Q: What surface of the target does the binder cover?

A: The target is UDP-N-acetylglucosamine--LPS N-acetylglucosamine transferase from Sphingosinicellaceae, possibly just one domain of it. The surface in question spans a helix, neighboring strands and nearby loops. All structures and binding outcomes here are predictions from modeled complexes, not measurements.

Q: These are the starting sequences.

Target: MGKRVLAIASGGGHFIQLMRLSPAWDGHAVSIAAVDPTSRALVGDVPFFTFRDVSRADWWRIPAATLDIAAILLKVRPQVIITTGALPGLIAATLARPFGCKSLWVDSIANS

Binder: MTDEELIKKTIKQLKKLKKEQNRESGKGQTYIIRYRDDNDKVVYAKLKPWGDDDDIEFEEEED

Predicted complex (target, then binder):
Amino acid sequence: MGKRVLAIASGGGHFIQLMRLSPAWDGHAVSIAAVDPTSRALVGDVPFFTFRDVSRADWWRIPAATLDIAAILLKVRPQVIITTGALPGLIAATLARPFGCKSLWVDSIANS
Amino acid sequence: MTDEELIKKTIKQLKKLKKEQNRESGKGQTYIIRYRDDNDKVVYAKLKPWGDDDDIEFEEEED
Repeated sequence: MGKRVLAIASGGGHFIQLMRLSPAWDGHAVSIAAVDPTSRALVGDVPFFTFRDVSRADWWRIPAATLDIAAILLKVRPQVIITTGALPGLIAATLARPFGCKSLWVDSIANS
Repeated sequence: MTDEELIKKTIKQLKKLKKEQNRESGKGQTYIIRYRDDNDKVVYAKLKPWGDDDDIEFEEEED
């Protein structure tokens, strides 16, 4: 009996790292949230959602991105959030915490 | 129960990725897994890219 899992990442390398973890989610009901809608081609037959990108360069867009992510959380109702970091992952984990949703942060530090 | 299973599978997958990266370049990444356990405590697991053993360090951190 699986759990509802939301895997969320910003674009670029964070999303690629997130998808490399996908075998860990076998047996769970996984939904994917990402910034780039073309990333849908990289996910299988799972629900896919997009949200507006937000970064330090456009910090004033945080309220809009927060609303996008909140809407995704209401639709998915995840029990676990898996993220590879960045601001969207923080927003999702923070918004979901009052609902008892657990978060799993996976981060990597490149060794040159 | 299911949360524990997910965490274990994630660690297993990261160990697999560590081995693949070592084969490709001889250099890898340090993976840090951070989660909140059933007692609402933050737990860290570090997977270092070097070494022969499972260099997994589990630490609790109050947050």

Could changing the binder's Leu6 to Ile, Tyr35 to Ile, Asp40 to Ser and Pro49 to Arg boost binding?

A: No, predicted binding falls. Neither the start nor this variant has a reliable placement on the target, so contacts cannot explain it. The start remains the working design, the best so far, on which each step builds.

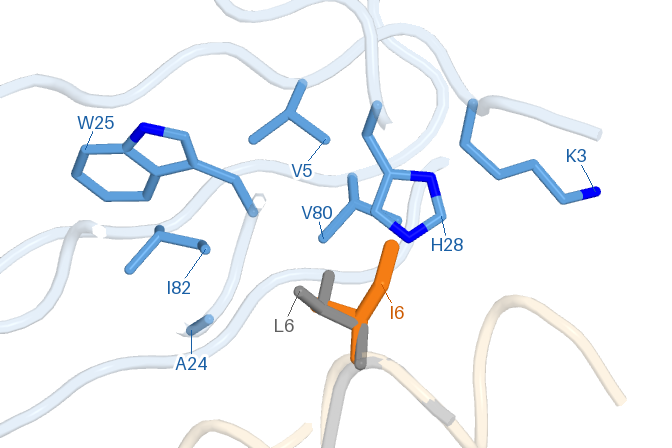
Leu6 to Ile near the target's Trp25, His28 and Val80, with the old side chain gray, the new one orange and target residues blue. Throughout, dashed lines are the polar contacts of just the one model drawn; the text follows the consensus of the predictions, so the two can differ.

Q: How does binding shift, if at all, with Lys9 to Phe and Thr30 to Ser?

A: It shifts downward in the prediction. The binder still has no dependable position to interpret, and both replacements are dropped.

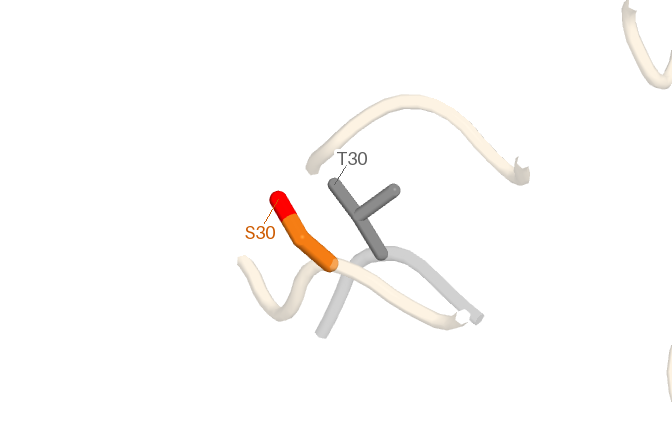
Thr30 to Ser, with the old binder laid onto the new pose and no target residue close enough to draw.

Q: Would Lys9 to Tyr strengthen the grip?

A: No, the predicted grip weakens, and Lys9 stays. A second aromatic ring at this helix position leaves the placement unresolved.

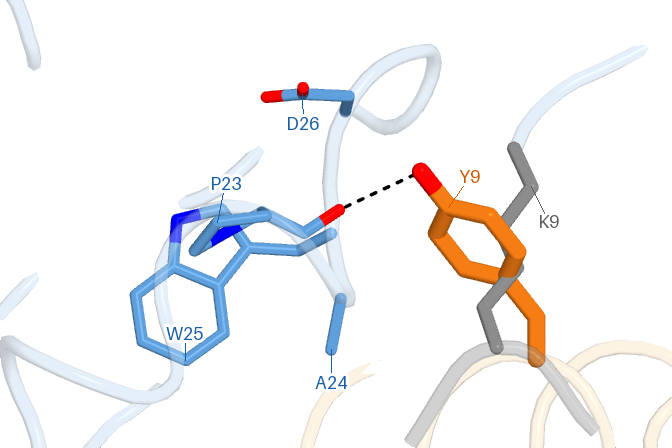
Lys9 to Tyr near the target's Pro23, Ala24 and Trp25.

Q: Could Leu14 to Ala boost binding?

A: Yes, it likely does, and it is kept. The binder now has a credible placement, with Ala14 on its helix just grazing the target's Leu21. Leucine may have been too bulky to let the helix settle there.

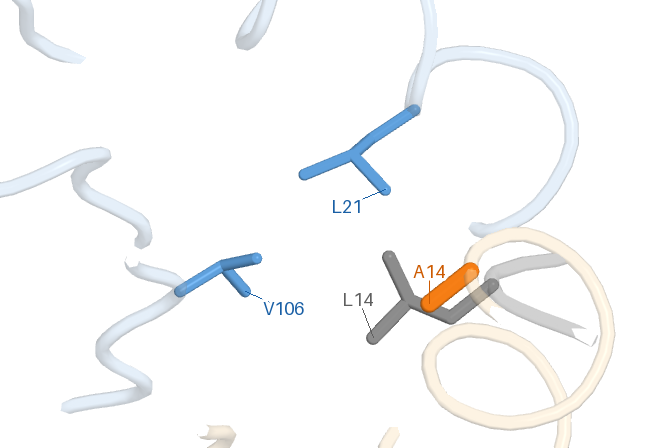
Leu14 to Ala near the target's Leu21 and Val106.

Q: How does binding shift with Gly28 to Pro and Ile33 to Val?

A: Predicted binding rises, and both are kept. The binder's loop residue 28 loses a backbone hydrogen bond to the target's Asn111. On the binder's first strand, Val33 retains contact with the target's Val106 but loses Leu104. Meanwhile, the binder's Glu20 and Glu24 gain salt bridges to the target's Arg20. These may outweigh the losses, though neither replacement can be credited alone.

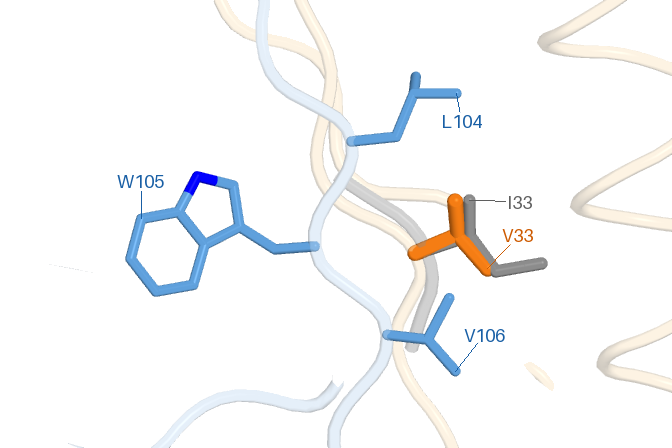
Ile33 to Val beside the target's Leu104, Trp105 and Val106.

Q: Would Leu17 to Val and Gln29 to Pro strengthen the grip?

A: No, the predicted grip weakens sharply, and both are discarded. The binder's Leu17 lay against the target's Gln17 and Arg20, and its Gln29 hydrogen-bonded to the backbone of the target's Ala110. Now no reliable placement remains. Proline cannot donate a hydrogen bond and suits strands poorly, which makes it a suspect.

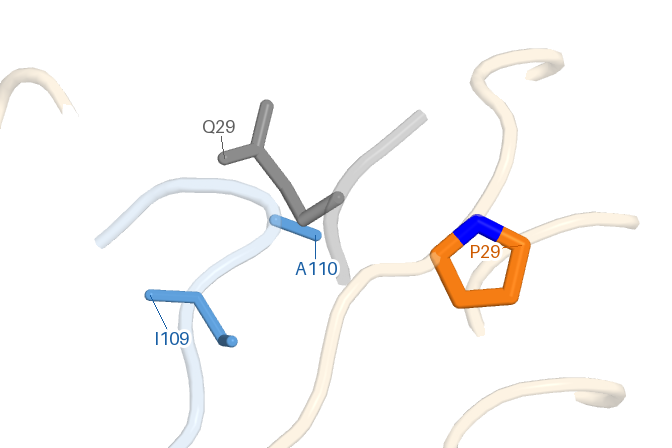
Gln29 to Pro beside the target's Ile109 and Ala110.

Q: Could Asp3 to Asn, Leu17 to Val, Lys18 to Ala and Asp37 to Asn boost binding?

A: Yes, they likely do, and all are carried forward. Asn3 gives up a salt bridge to the target's Lys3, Val17 still rests on the target's Arg20, and Ala18 and Asn37 make no lasting contact. The gains lie elsewhere: the binder's Gln13 and Pro28 hydrogen-bond to the backbone of the target's Arg20 and Asn111, respectively. Val17 is tolerated here, pointing to Pro29 as the previous step's problem.

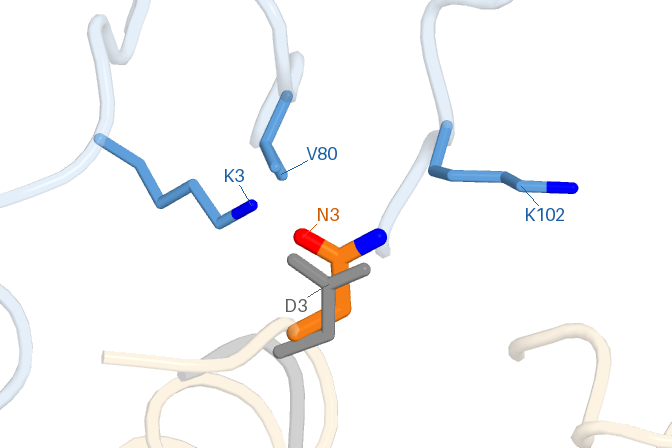
Asp3 to Asn near the target's Lys3, Val80 and Lys102.

Q: How does binding shift with Lys27 to Ile and Lys46 to Glu?

A: It shifts upward in the model, and both are kept. Neither position, in a loop and the second strand, holds the target before or after. The binder's Asn3 does settle against the target's Val80 and Lys102, while some packing elsewhere is lost. Less positive charge might suit this basic surface, but the contacts give no direct explanation.

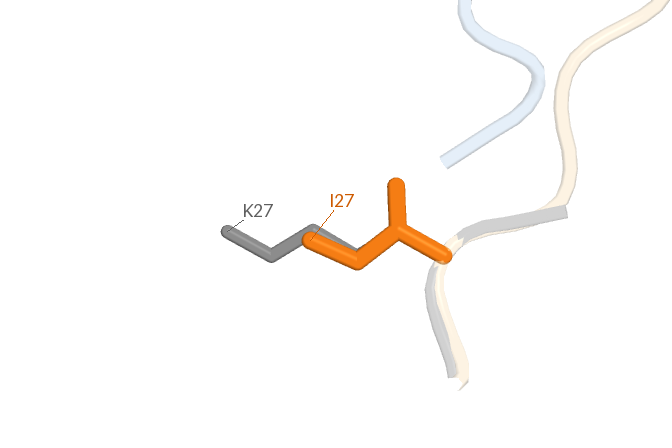
Lys27 to Ile, with no target residue close enough to draw.

Q: Would Lys9 to Ile and Thr10 to Ala strengthen the grip?

A: No, predicted binding stays roughly where it was, so neither is kept. The binder's Thr10 nestles among the target's Leu21, Trp25, Ile82 and Leu104 and hydrogen-bonds to Trp25. Alanine loses that bond and most of the packing, and Ile9 only brushes the target's Ala24. A new hydrogen bond from the binder's Asn37 backbone to the target's Lys102 may compensate.

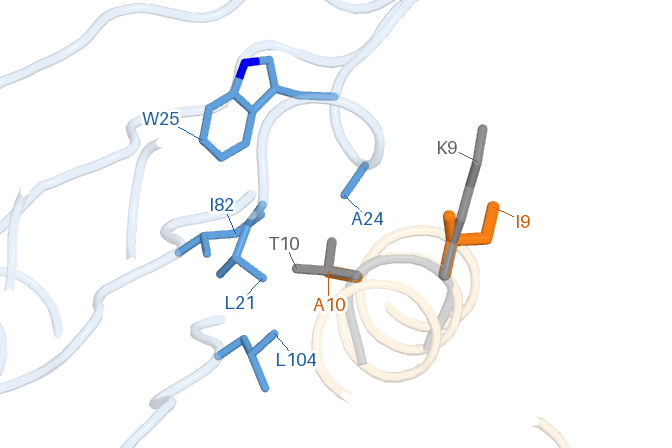
Thr10 to Ala and Lys9 to Ile near the target's Leu21, Ala24, Trp25, Ile82 and Leu104.

Q: Could Ala14 to Asp and Val33 to Phe boost binding?

A: No, they likely reduce it greatly, and both are dropped. The binder loses its defined placement. Ala14 and Val33 faced the target's hydrophobic Leu21 and Val106, so a buried charge, an oversized ring or both could be responsible.

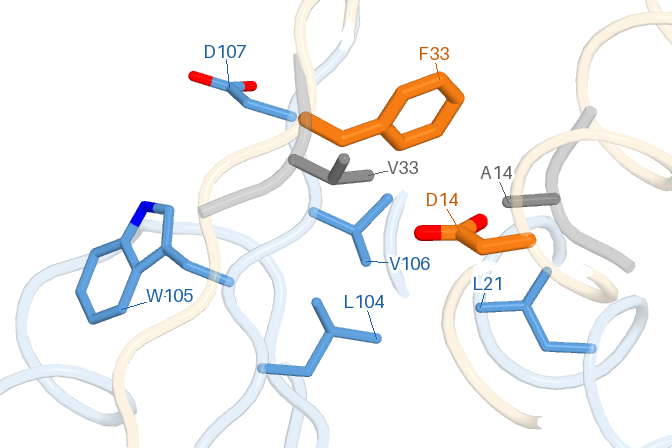
Val33 to Phe and Ala14 to Asp, laid onto the earlier design's pose near the target's Leu21, Leu104 and Val106.

Q: How does binding shift with Leu6 to Glu and Asn37 to Asp?

A: Predicted binding drops steeply, and neither stays. The binder's Leu6 sat against the target's Lys3, His28 and Val80, whereas glutamate only skims the last two. Neighboring Ile7 also loses its hold on the target's Val80 and Leu104. Asp37 makes no lasting contact, but earlier working designs tolerated it, so losing the hydrophobic leucine seems the likelier cause.

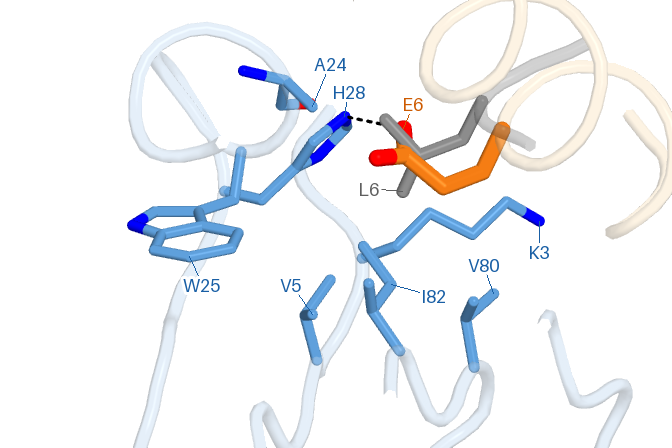
Leu6 to Glu near the target's Lys3, His28 and Val80.

Q: Would Ala14 to Val, Gln29 to Ile, Arg34 to Leu and Asn37 to Gln strengthen the grip?

A: No, the modeled grip is far weaker, and all are discarded. Val14 adds packing against the target's Leu21 and Val106, Leu34 adds it against Trp105, and Gln37 changes little. Ile29 trades a hydrogen bond to the target's Gln17 for contact with Ser108. However, the binder's Asn3 and Leu6 lose contacts, so the added bulk may displace the start of the helix.

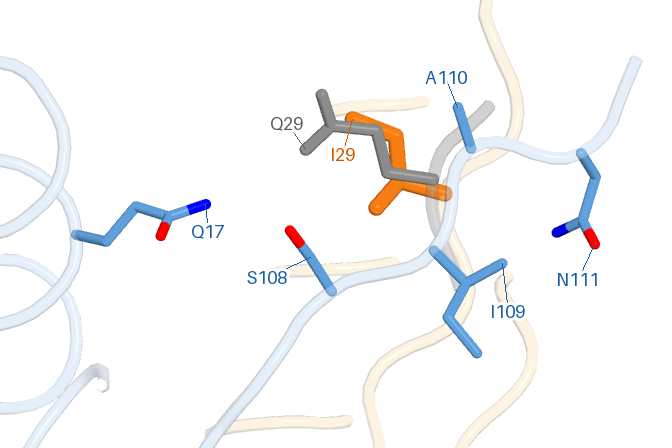
Gln29 to Ile near the target's Gln17, Ser108 and Ala110.

Q: Could Lys9 to Ile and Asn22 to Tyr boost binding?

A: Yes, they likely do, and both join the working design. Ile9 lies against the target's Ala24 as lysine did, and position 22 remains out of contact. The binder's Asn37 backbone bonds to the target's Lys102, as in the earlier Ile9 variant. This time Thr10 is intact, which may explain the difference, though Tyr22 could contribute.

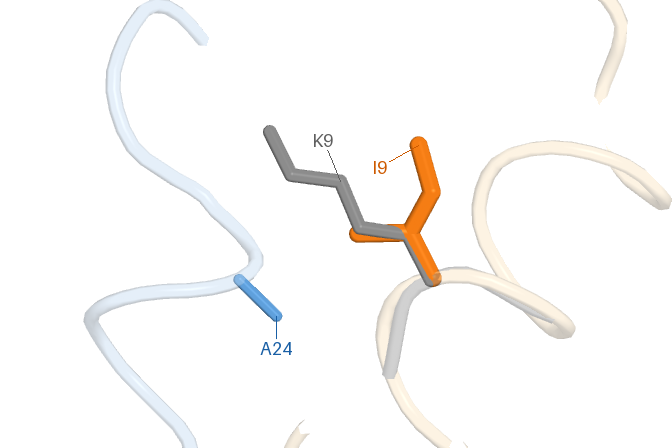
Lys9 to Ile beside the target's Ala24.

Q: How does binding shift with Ile7 to Leu and Arg34 to Tyr?

A: It shifts far downward in the prediction, so both are dropped. Leu7 loses isoleucine's contacts with the target's Val80 and Lys102, and the binder's Asn3 lets go of the target's Gln79. Tyr34 keeps the backbone bond to the target's Trp105 and adds packing there. Isoleucine's shape may matter, but both variants that replace Arg34 also fare badly.

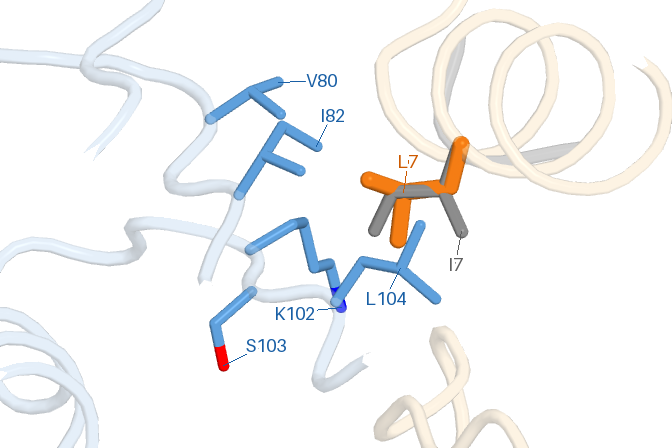
Ile7 to Leu near the target's Val80, Lys102, Ser103 and Leu104.

Q: Would Gln21 to Glu and Asp55 to Glu strengthen the grip?

A: No, predicted binding hardly moves, and neither is kept. The binder's Glu21 turns a glancing contact with the target's Arg20 into a salt bridge, while loop position 55 stays clear. That arginine already has two acidic partners, so a third may add little.

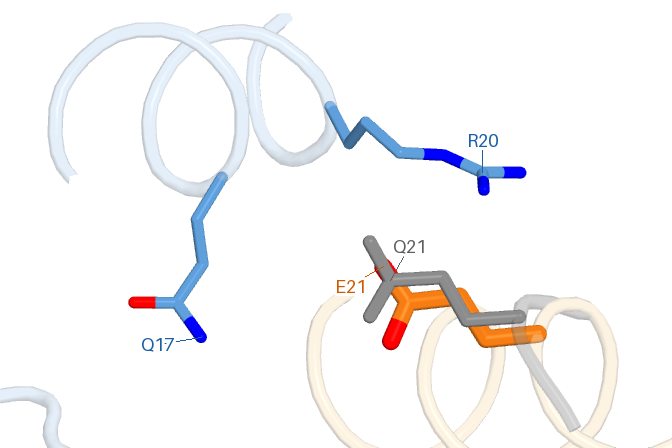
Gln21 to Glu near the target's Gln17 and Arg20.

Q: Could Tyr44 to Glu and Glu61 to Ile boost binding?

A: Yes, they likely do, and both are kept. Neither position, in the second strand and the tail, makes lasting target contact before or after. An effect on the binder's own fold is possible, but the contacts do not explain the gain.

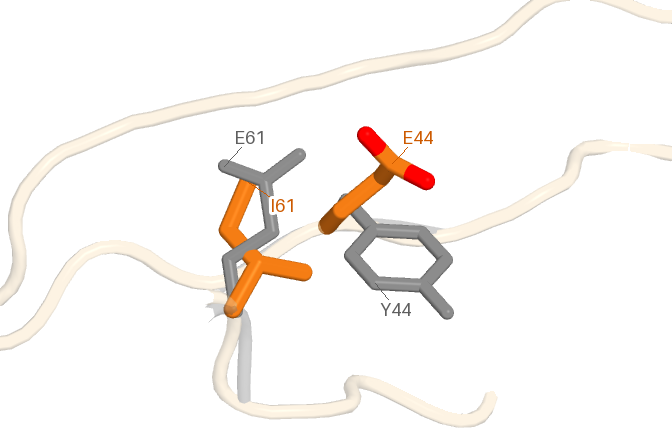
Tyr44 to Glu and Glu61 to Ile, with no target residue close enough to draw.

Q: How does binding shift with Asn3 to Asp and Glu20 to Arg?

A: It barely shifts in the model, and neither is kept. Asp3 regains the salt bridge to the target's Lys3 but loses the hydrogen bond to its Gln79 backbone. The binder's positions 20 and 24 both lose their bridges to the target's Arg20. The changes may offset each other, or those bridges may be worth little.

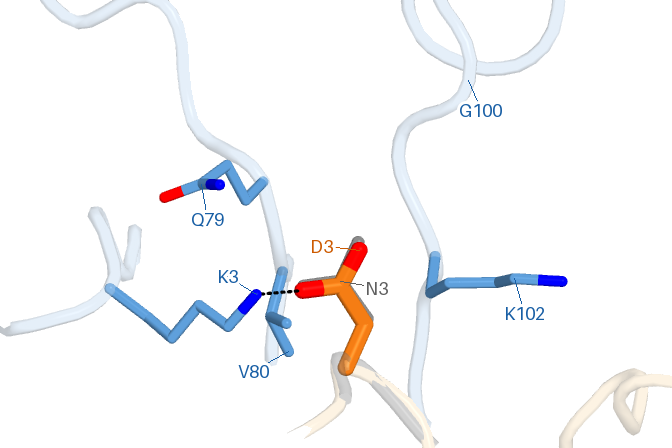
Asn3 to Asp near the target's Lys3, Gln79, Val80 and Lys102.

Q: Would Gln13 to Pro and Tyr35 to Phe strengthen the grip?

A: No, the predicted grip weakens, and both are dropped. The binder's Gln13 hydrogen-bonds to the target's Arg20 backbone and lies against Leu21, Pro23 and Ala24. Proline keeps only Ala24 and may kink the helix. Phe35 meets the target's Leu104 as tyrosine did, so proline is the likelier cause.

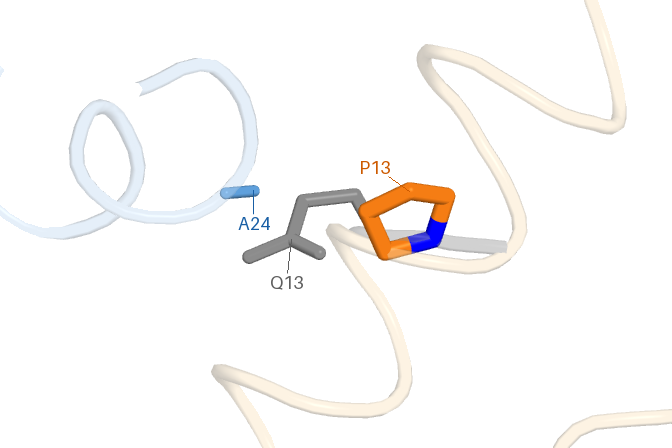
Gln13 to Pro near the target's Ala24, with the old binder laid onto the new pose.

Q: Which design comes out best?

A: The working design that takes in Glu44 and Ile61. It is predicted to bind far better than the start, with a confidently modeled interface.

Final binder: MTNEELIKITIKQAKKVAKEQYRESGIPQTYIVRYRNDNDKVVEAELKPWGDDDDIEFEEIED

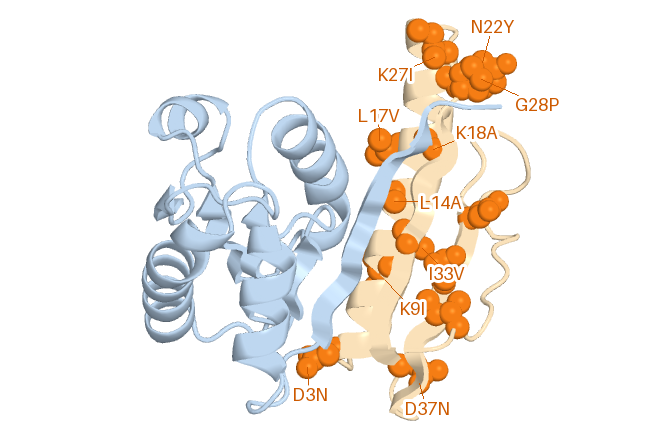
The whole final complex, with the target pale blue, the binder pale orange and side chains that differ from the start as orange spheres.

Q: What does this target want from a binder?

A: The predictions favor a helix and a strand working together. The binder's Thr30, Ile32 and Arg34 pair backbone to backbone with the target's Ile109, Asp107 and Trp105, while its Tyr31, Val33 and Tyr35 cover the target's Val106 and Leu104.

On the helix, they favor hydrophobic Leu6 and Ile7 against the target's Val80, Thr10 in the pocket by its Trp25, and Gln13 reaching its Arg20 backbone. Position 14 does best small, as alanine, the one replacement shown to help on its own.

Around the rim, the binder's Glu20 and Glu24, Asp38 and Asp40 meet the target's Arg20, Lys102 and Arg97, respectively, although extra salt bridges need not improve predicted binding.

The predictions disfavor proline at binder positions 13 and 29, charge at 6 and 14, bulk at 14 and 33, and replacing Ile7 or Arg34. Most of those warnings are inferred from replacements made in combination.